# Side-chain chemistry of a minibinder for a SurA N-terminal domain-containing protein

A surface that mixes charged and nonpolar side chains poses a double problem: a binder must cover the hydrocarbon while leaving nearby charges paired or in water. The target, a SurA N-terminal domain-containing protein from the Parcubacteria group, presents such a site on its helices and adjoining loops.

Target sequence: MGFFSFLFGTGTSSASKIDTVEYQISKQEIERLVSRMKIKSLDAGEEKLIERIIERRRLGDGKISLRQIDEALKKLEFQKSISQYDRKGVMRVFTEYFQNKFG

Starting minibinder, 87 residues: SEEEEAAEEAEEDLMAALLRVLRLARSEGWSEEELAEQIREALMEFAEKGRLHPSMYPDTYEFIRDNFGEKMAQVLLEVIAEVEAAQ

The predicted pose of the binder on its target:
Amino acid sequence: MGFFSFLFGTGTSSASKIDTVEYQISKQEIERLVSRMKIKSLDAGEEKLIERIIERRRLGDGKISLRQIDEALKKLEFQKSISQYDRKGVMRVFTEYFQNKFG
Amino acid sequence: SEEEEAAEEAEEDLMAALLRVLRLARSEGWSEEELAEQIREALMEFAEKGRLHPSMYPDTYEFIRDNFGEKMAQVLLEVIAEVEAAQ
């Protein structure tokens, strides 16, 4: 089914409200967060892929926004590498981290 | 650099493709031989498209070893040897 079915099924409200503020986060912090997420449906290979895609999306100054993280994870969801529920779980982890550290 | 970014993007896409192979293997109950064939086909597809860059080899080897085992990681070495022999 095409683009229209995607719009009805997937993210009519929450994706458009995701914070675009860029925050400093190191590769080491990303790896620590991902390794400790305790999302049971993700195995080690999926966690490694998530770490890599987030690390690569960081800007040259080492900053990334929650919007950029969500966009990277949506690529993996579209590729069927993770589920919608996995993506939301990862987003919760990074949202709480940024709120605690910078909020 | 643009070359480094292209290689990193190809590595992400390859890792995603290999994880899809793993999920299919588990769901369909593939033999070790069938799994090796499918890993080889994924690697060869990237090589034929010019997306299997030498800079990717160490991390790709480690990824395959960690997710599929040492025997399956040897498939990458075989593909590398074949690709380099064709040059």

The binder meets the target through helices 1 and 3. Each step mutates the baseline, the best design so far, and is compared with it. All structures and binding effects are computed and remain to be tested by experiment.

## Charged positions along helix 1

The first step pairs E11L and R23K, and the design is predicted to bind far better. Binder L11 rests against target R52 instead of forming a salt bridge, while binder E8 and E5 gain bridges to target R52 and R56, respectively. K23 keeps the bridge to target E46 and the hydrogen bond to the S81 backbone, but not that to K80. Neither mutation can be credited alone, and both enter the baseline.

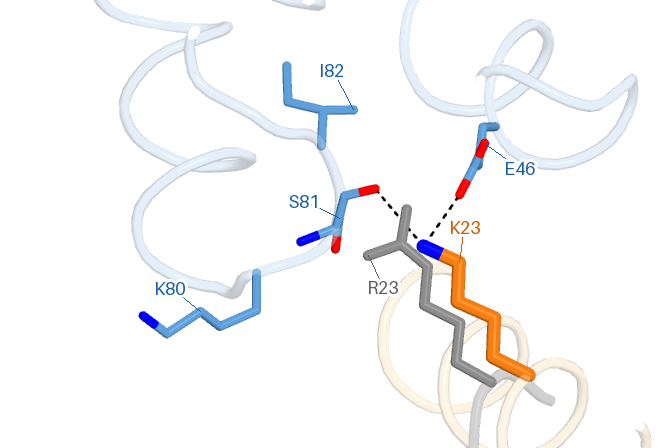
R23K is shown near target E46, K80, S81 and I82, with the old side chain gray, the new one orange and target residues blue. Here and below, any dashes link polar atoms that lie close in one sampled model; the text follows the consensus of the predictions, so the two can differ.

E8R is computed to be unfavorable. Arginine still lies against target R56, but the bridge to R52 disappears, as do those from binder E12 to target R57 and K75. A positive charge probably fits poorly among these basic residues.

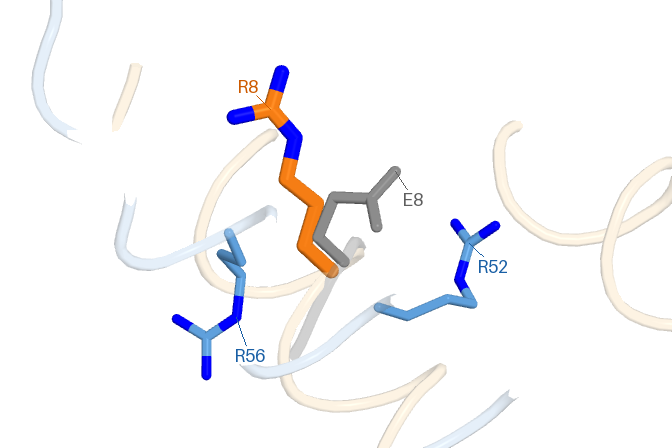
E8R is shown beside target R52 and R56.

With D13E, the modelled interface deteriorates sharply. Aspartate forms a salt bridge with target K75 and a hydrogen bond with Q79, whereas glutamate only grazes Q79. Links from binder E5 to target R56 and binder R20 to target Q79 also vanish. Since the charge is unchanged, the extra methylene likely misplaces the carboxylate.

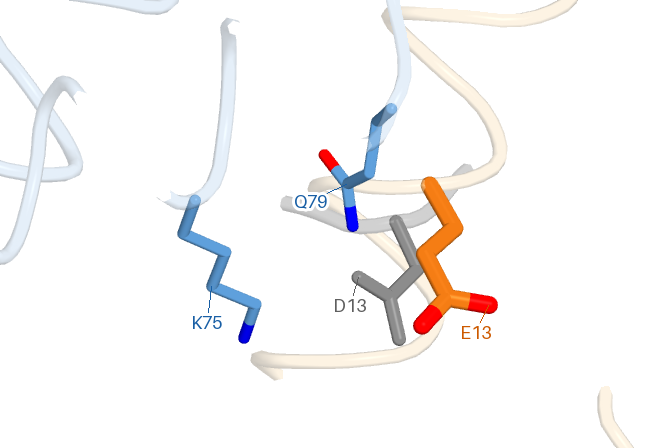
D13E appears with target K75 and Q79.

L22A leaves predicted binding about the same, so the baseline keeps leucine. Leucine only brushes target D43 and alanine makes no lasting contact, suggesting that nonpolar bulk adds little here.

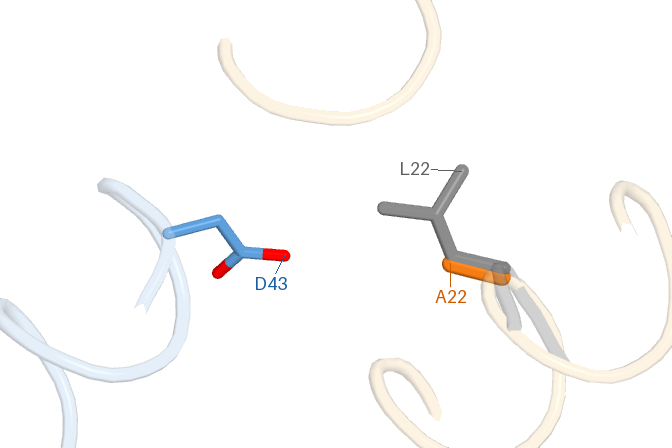
L22A is drawn next to target D43.

## The middle of helix 1 and its flanking contacts

M15L is predicted to bind worse. Methionine lies across target K48, L49 and R52, while leucine scarcely reaches the latter two. Binder contacts form around target K80 and S81, but others to L49, K75 and Q79 are lost. The shorter, branched side chain seems a poorer fit.

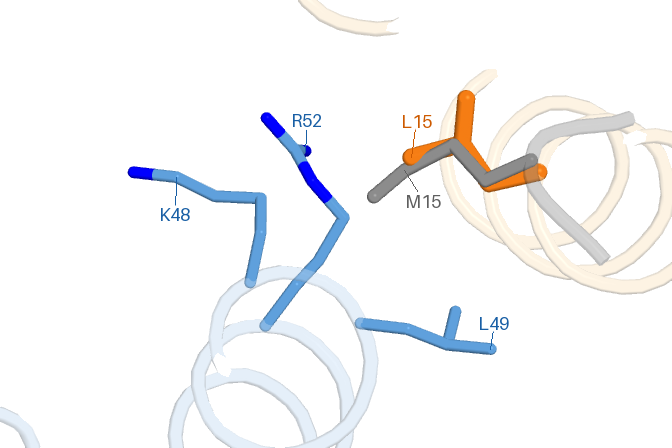
M15L is shown with target K48, L49 and R52.

Together, E5Q in helix 1 and N67S in helix 3 are computed to be unfavorable. Q5 replaces the salt bridge to target R56 with a hydrogen bond, and the shorter S67 loses the hydrogen bond to the target G45 backbone. Either change could be responsible.

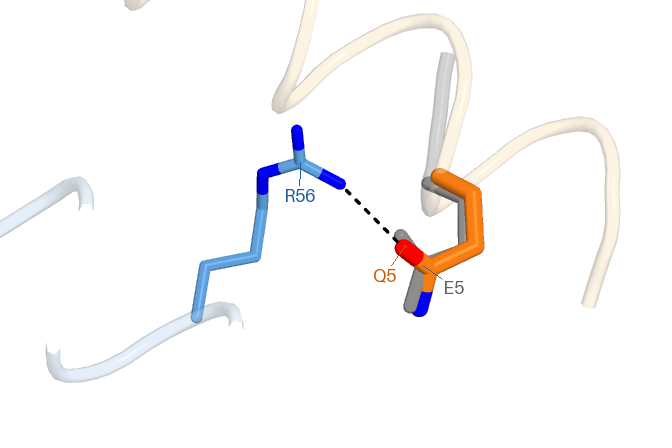
E5Q appears beside target R56.

D13W is predicted to bind far worse. The complex cannot be modelled reliably, so its contacts are unknown. A bulky, neutral indole presumably cannot replace aspartate's pairing with target K75 and Q79.

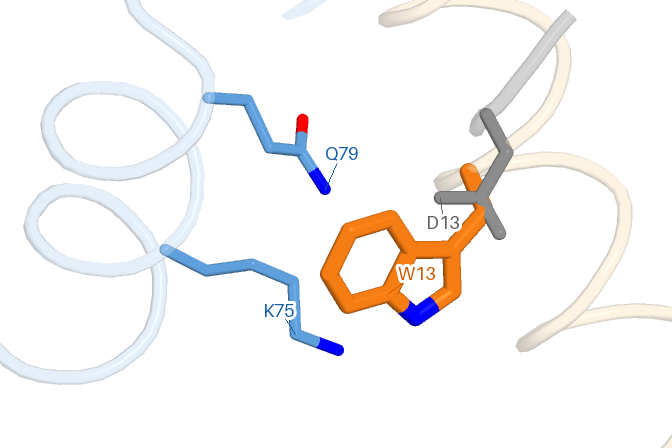
D13W is drawn with target K75 and Q79.

The modelled interface deteriorates with M15Y. Tyrosine touches target K48, L49 and R52 as methionine does, so the local contacts do not explain the result. The ring may shift the helix, since binder E5 loses its bridge to target R56 and binder R20 its hydrogen bond to the target Q79 backbone.

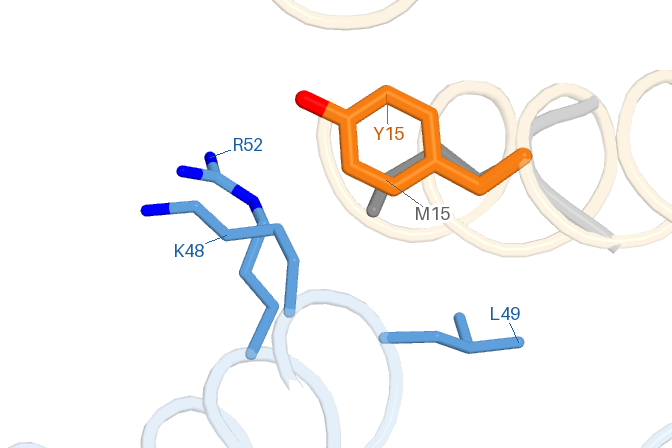
M15Y is shown against target K48, L49 and R52.

K23N is computed to be unfavorable. Lysine pairs with target E46 and hydrogen-bonds to the S81 backbone, but asparagine makes only marginal contact with E46. The position appears to need positive charge, reach or both.

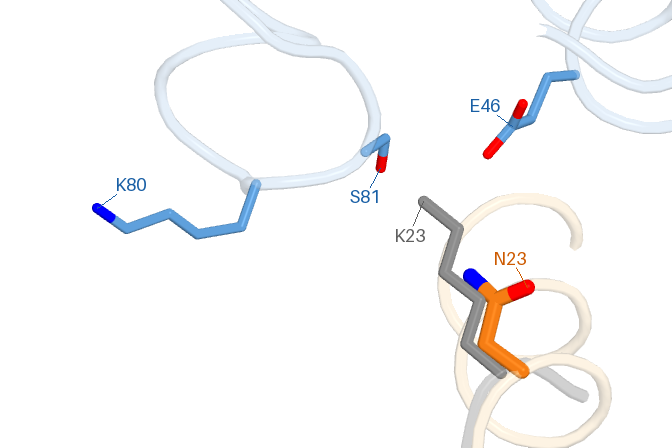
K23N appears near target E46, K80 and S81.

Combining D13Q and M15Y gives a design predicted to bind far worse. No dependable arrangement emerges to compare with the original contacts around target K75 and L49. M15Y alone is less damaging, which suggests an added cost from replacing aspartate with a longer, neutral amide.

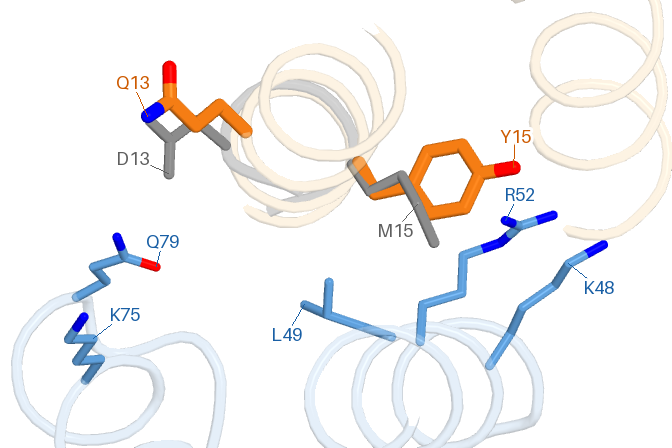
M15Y and D13Q are shown with target K48, L49, R52, K75 and Q79.

L19T is computed to be strongly unfavorable. Leucine covers target G45, E46 and L49, whereas with threonine the binder's placement is uncertain. A small, polar, β-branched residue probably fills this space poorly and may also weaken the helix.

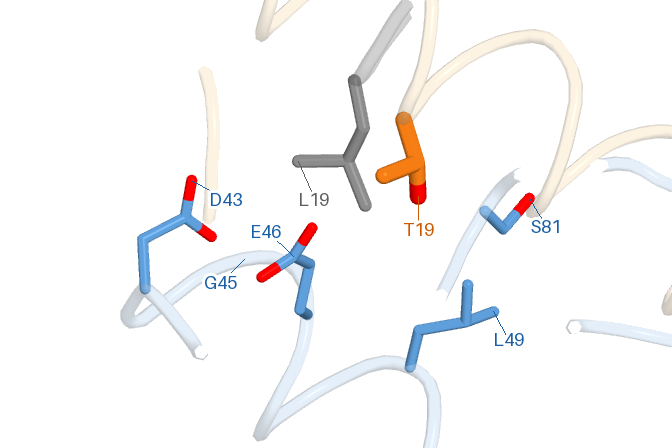
L19T is drawn among target D43, G45, E46, L49 and S81.

## The target's loops and arginine cluster

With L22K, the modelled interface improves. Lysine turns a glancing contact with target D43 into a salt bridge. As alanine makes no evident difference here, the gain likely comes from the charge pairing. K22 joins L11 and K23 in the baseline.

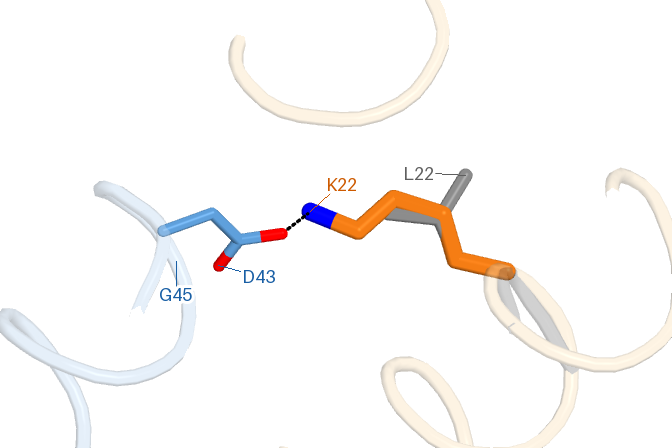
L22K is shown near target D43 and G45.

The next step combines E12L and R20Y in helix 1 with D59N in helix 3, and is predicted to bind better. L12 gives up bridges to target R56, R57 and K75 and nestles against R52, I53 and R56, while binder E9 takes over the pairing with target R57. Y20 trades a hydrogen bond to the target Q79 backbone for packing against K80, and binder A16 settles against target Q79. N59 loses the bridge to target R52. Covering the hydrocarbon stems of arginine and lysine may outweigh the lost bridges, although no mutation is isolated. All three are carried forward.

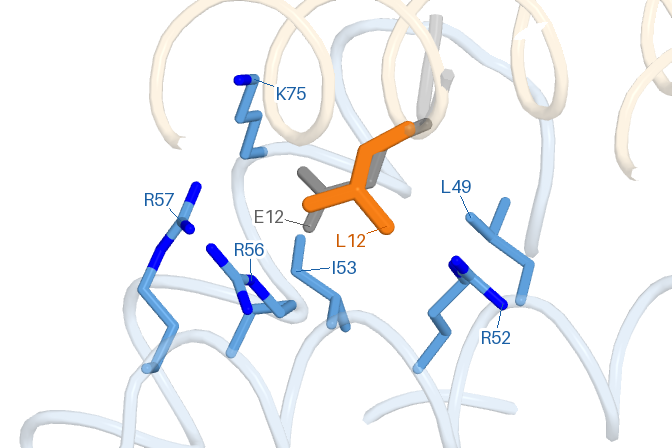
E12L appears with target L49, R52, I53, R56, R57 and K75.

Y20W makes the modelled interface deteriorate markedly. Tryptophan retains little of tyrosine's contact with target K80. Binder A16 also parts from target Q79, and binder L19 and K23 from target S81, suggesting that the larger ring disturbs the fit along this loop.

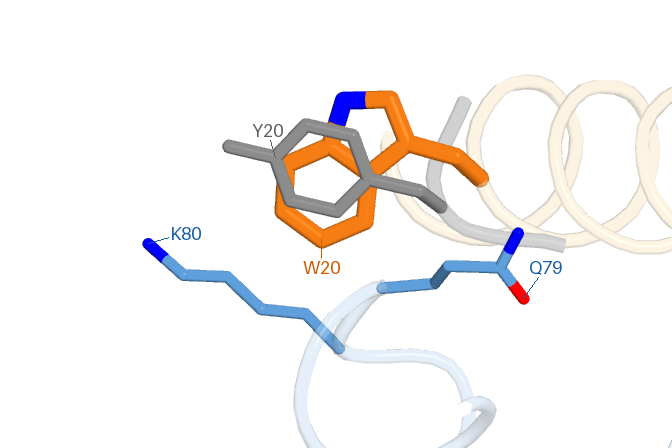
Y20W is drawn beside target Q79 and K80.

As a set, E5I, K23R and R26K are computed to be unfavorable. R23 keeps the bridge to target E46, adding one to D86 and a hydrogen bond to the S81 backbone. However, I5 loses the bridge to target R56, and K26 the bridge to target D43. These losses may dominate, but the individual effects cannot be separated.

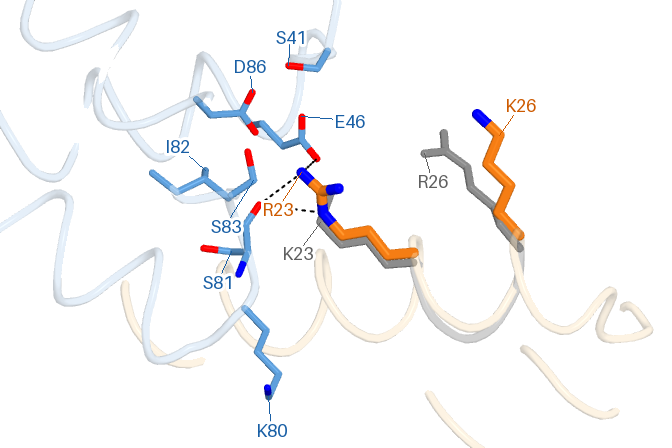
K23R and R26K are shown with target residues including E46, S81 and D86.

A design carrying E5W and A16L is predicted to bind far worse, and its position on the target is unresolved. Tryptophan cannot reproduce the bridge to target R56, and leucine may crowd the spot where alanine meets target Q79. Either or both could account for the drop.

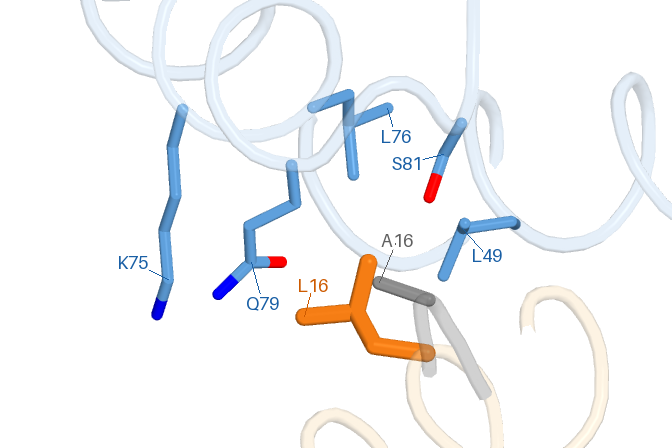
A16L appears among target L49, K75, L76, Q79 and S81.

## The whole interface

The best design carries E11L, E12L, R20Y, L22K, R23K and D59N. Its interface is modelled with confidence, and it is predicted to bind far better than the start.

Final sequence: SEEEEAAEEALLDLMAALLYVKKLARSEGWSEEELAEQIREALMEFAEKGRLHPSMYPNTYEFIRDNFGEKMAQVLLEVIAEVEAAQ

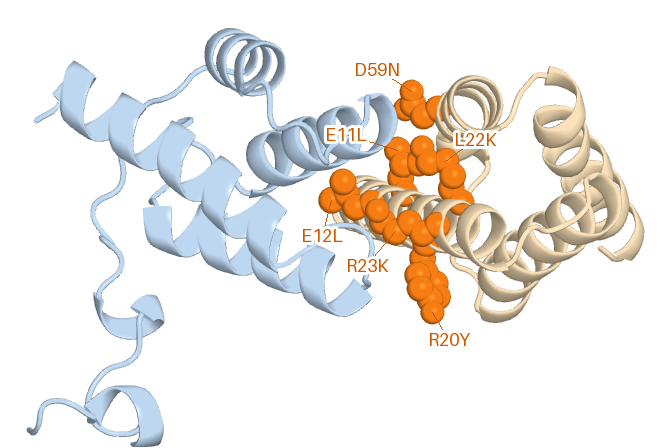
The final complex is shown with the target pale blue, the binder pale orange and side chains that differ from the start as orange spheres.

The predictions favor a helix with a closely fitted center and complementary charges toward either end. In the center, single mutations support a short acid at binder position 13 for target K75 and Q79, flexible methionine at 15 and leucine at 19 over target L49, and tyrosine rather than tryptophan at 20. Binder L11, L12 and a small A16 have support only from combined mutations.

At one end, the models favor binder acids E5, E8 and E9 facing the target's arginines. At the other, they favor binder bases K22, K23 and R26 facing target D43 and E46. Of these, only positions 8, 22 and 23 are tested alone. The predictions argue against a positive charge at binder position 8, a longer side chain at 13, leucine or tyrosine at 15, a small polar residue at 19 and a short neutral one at 23.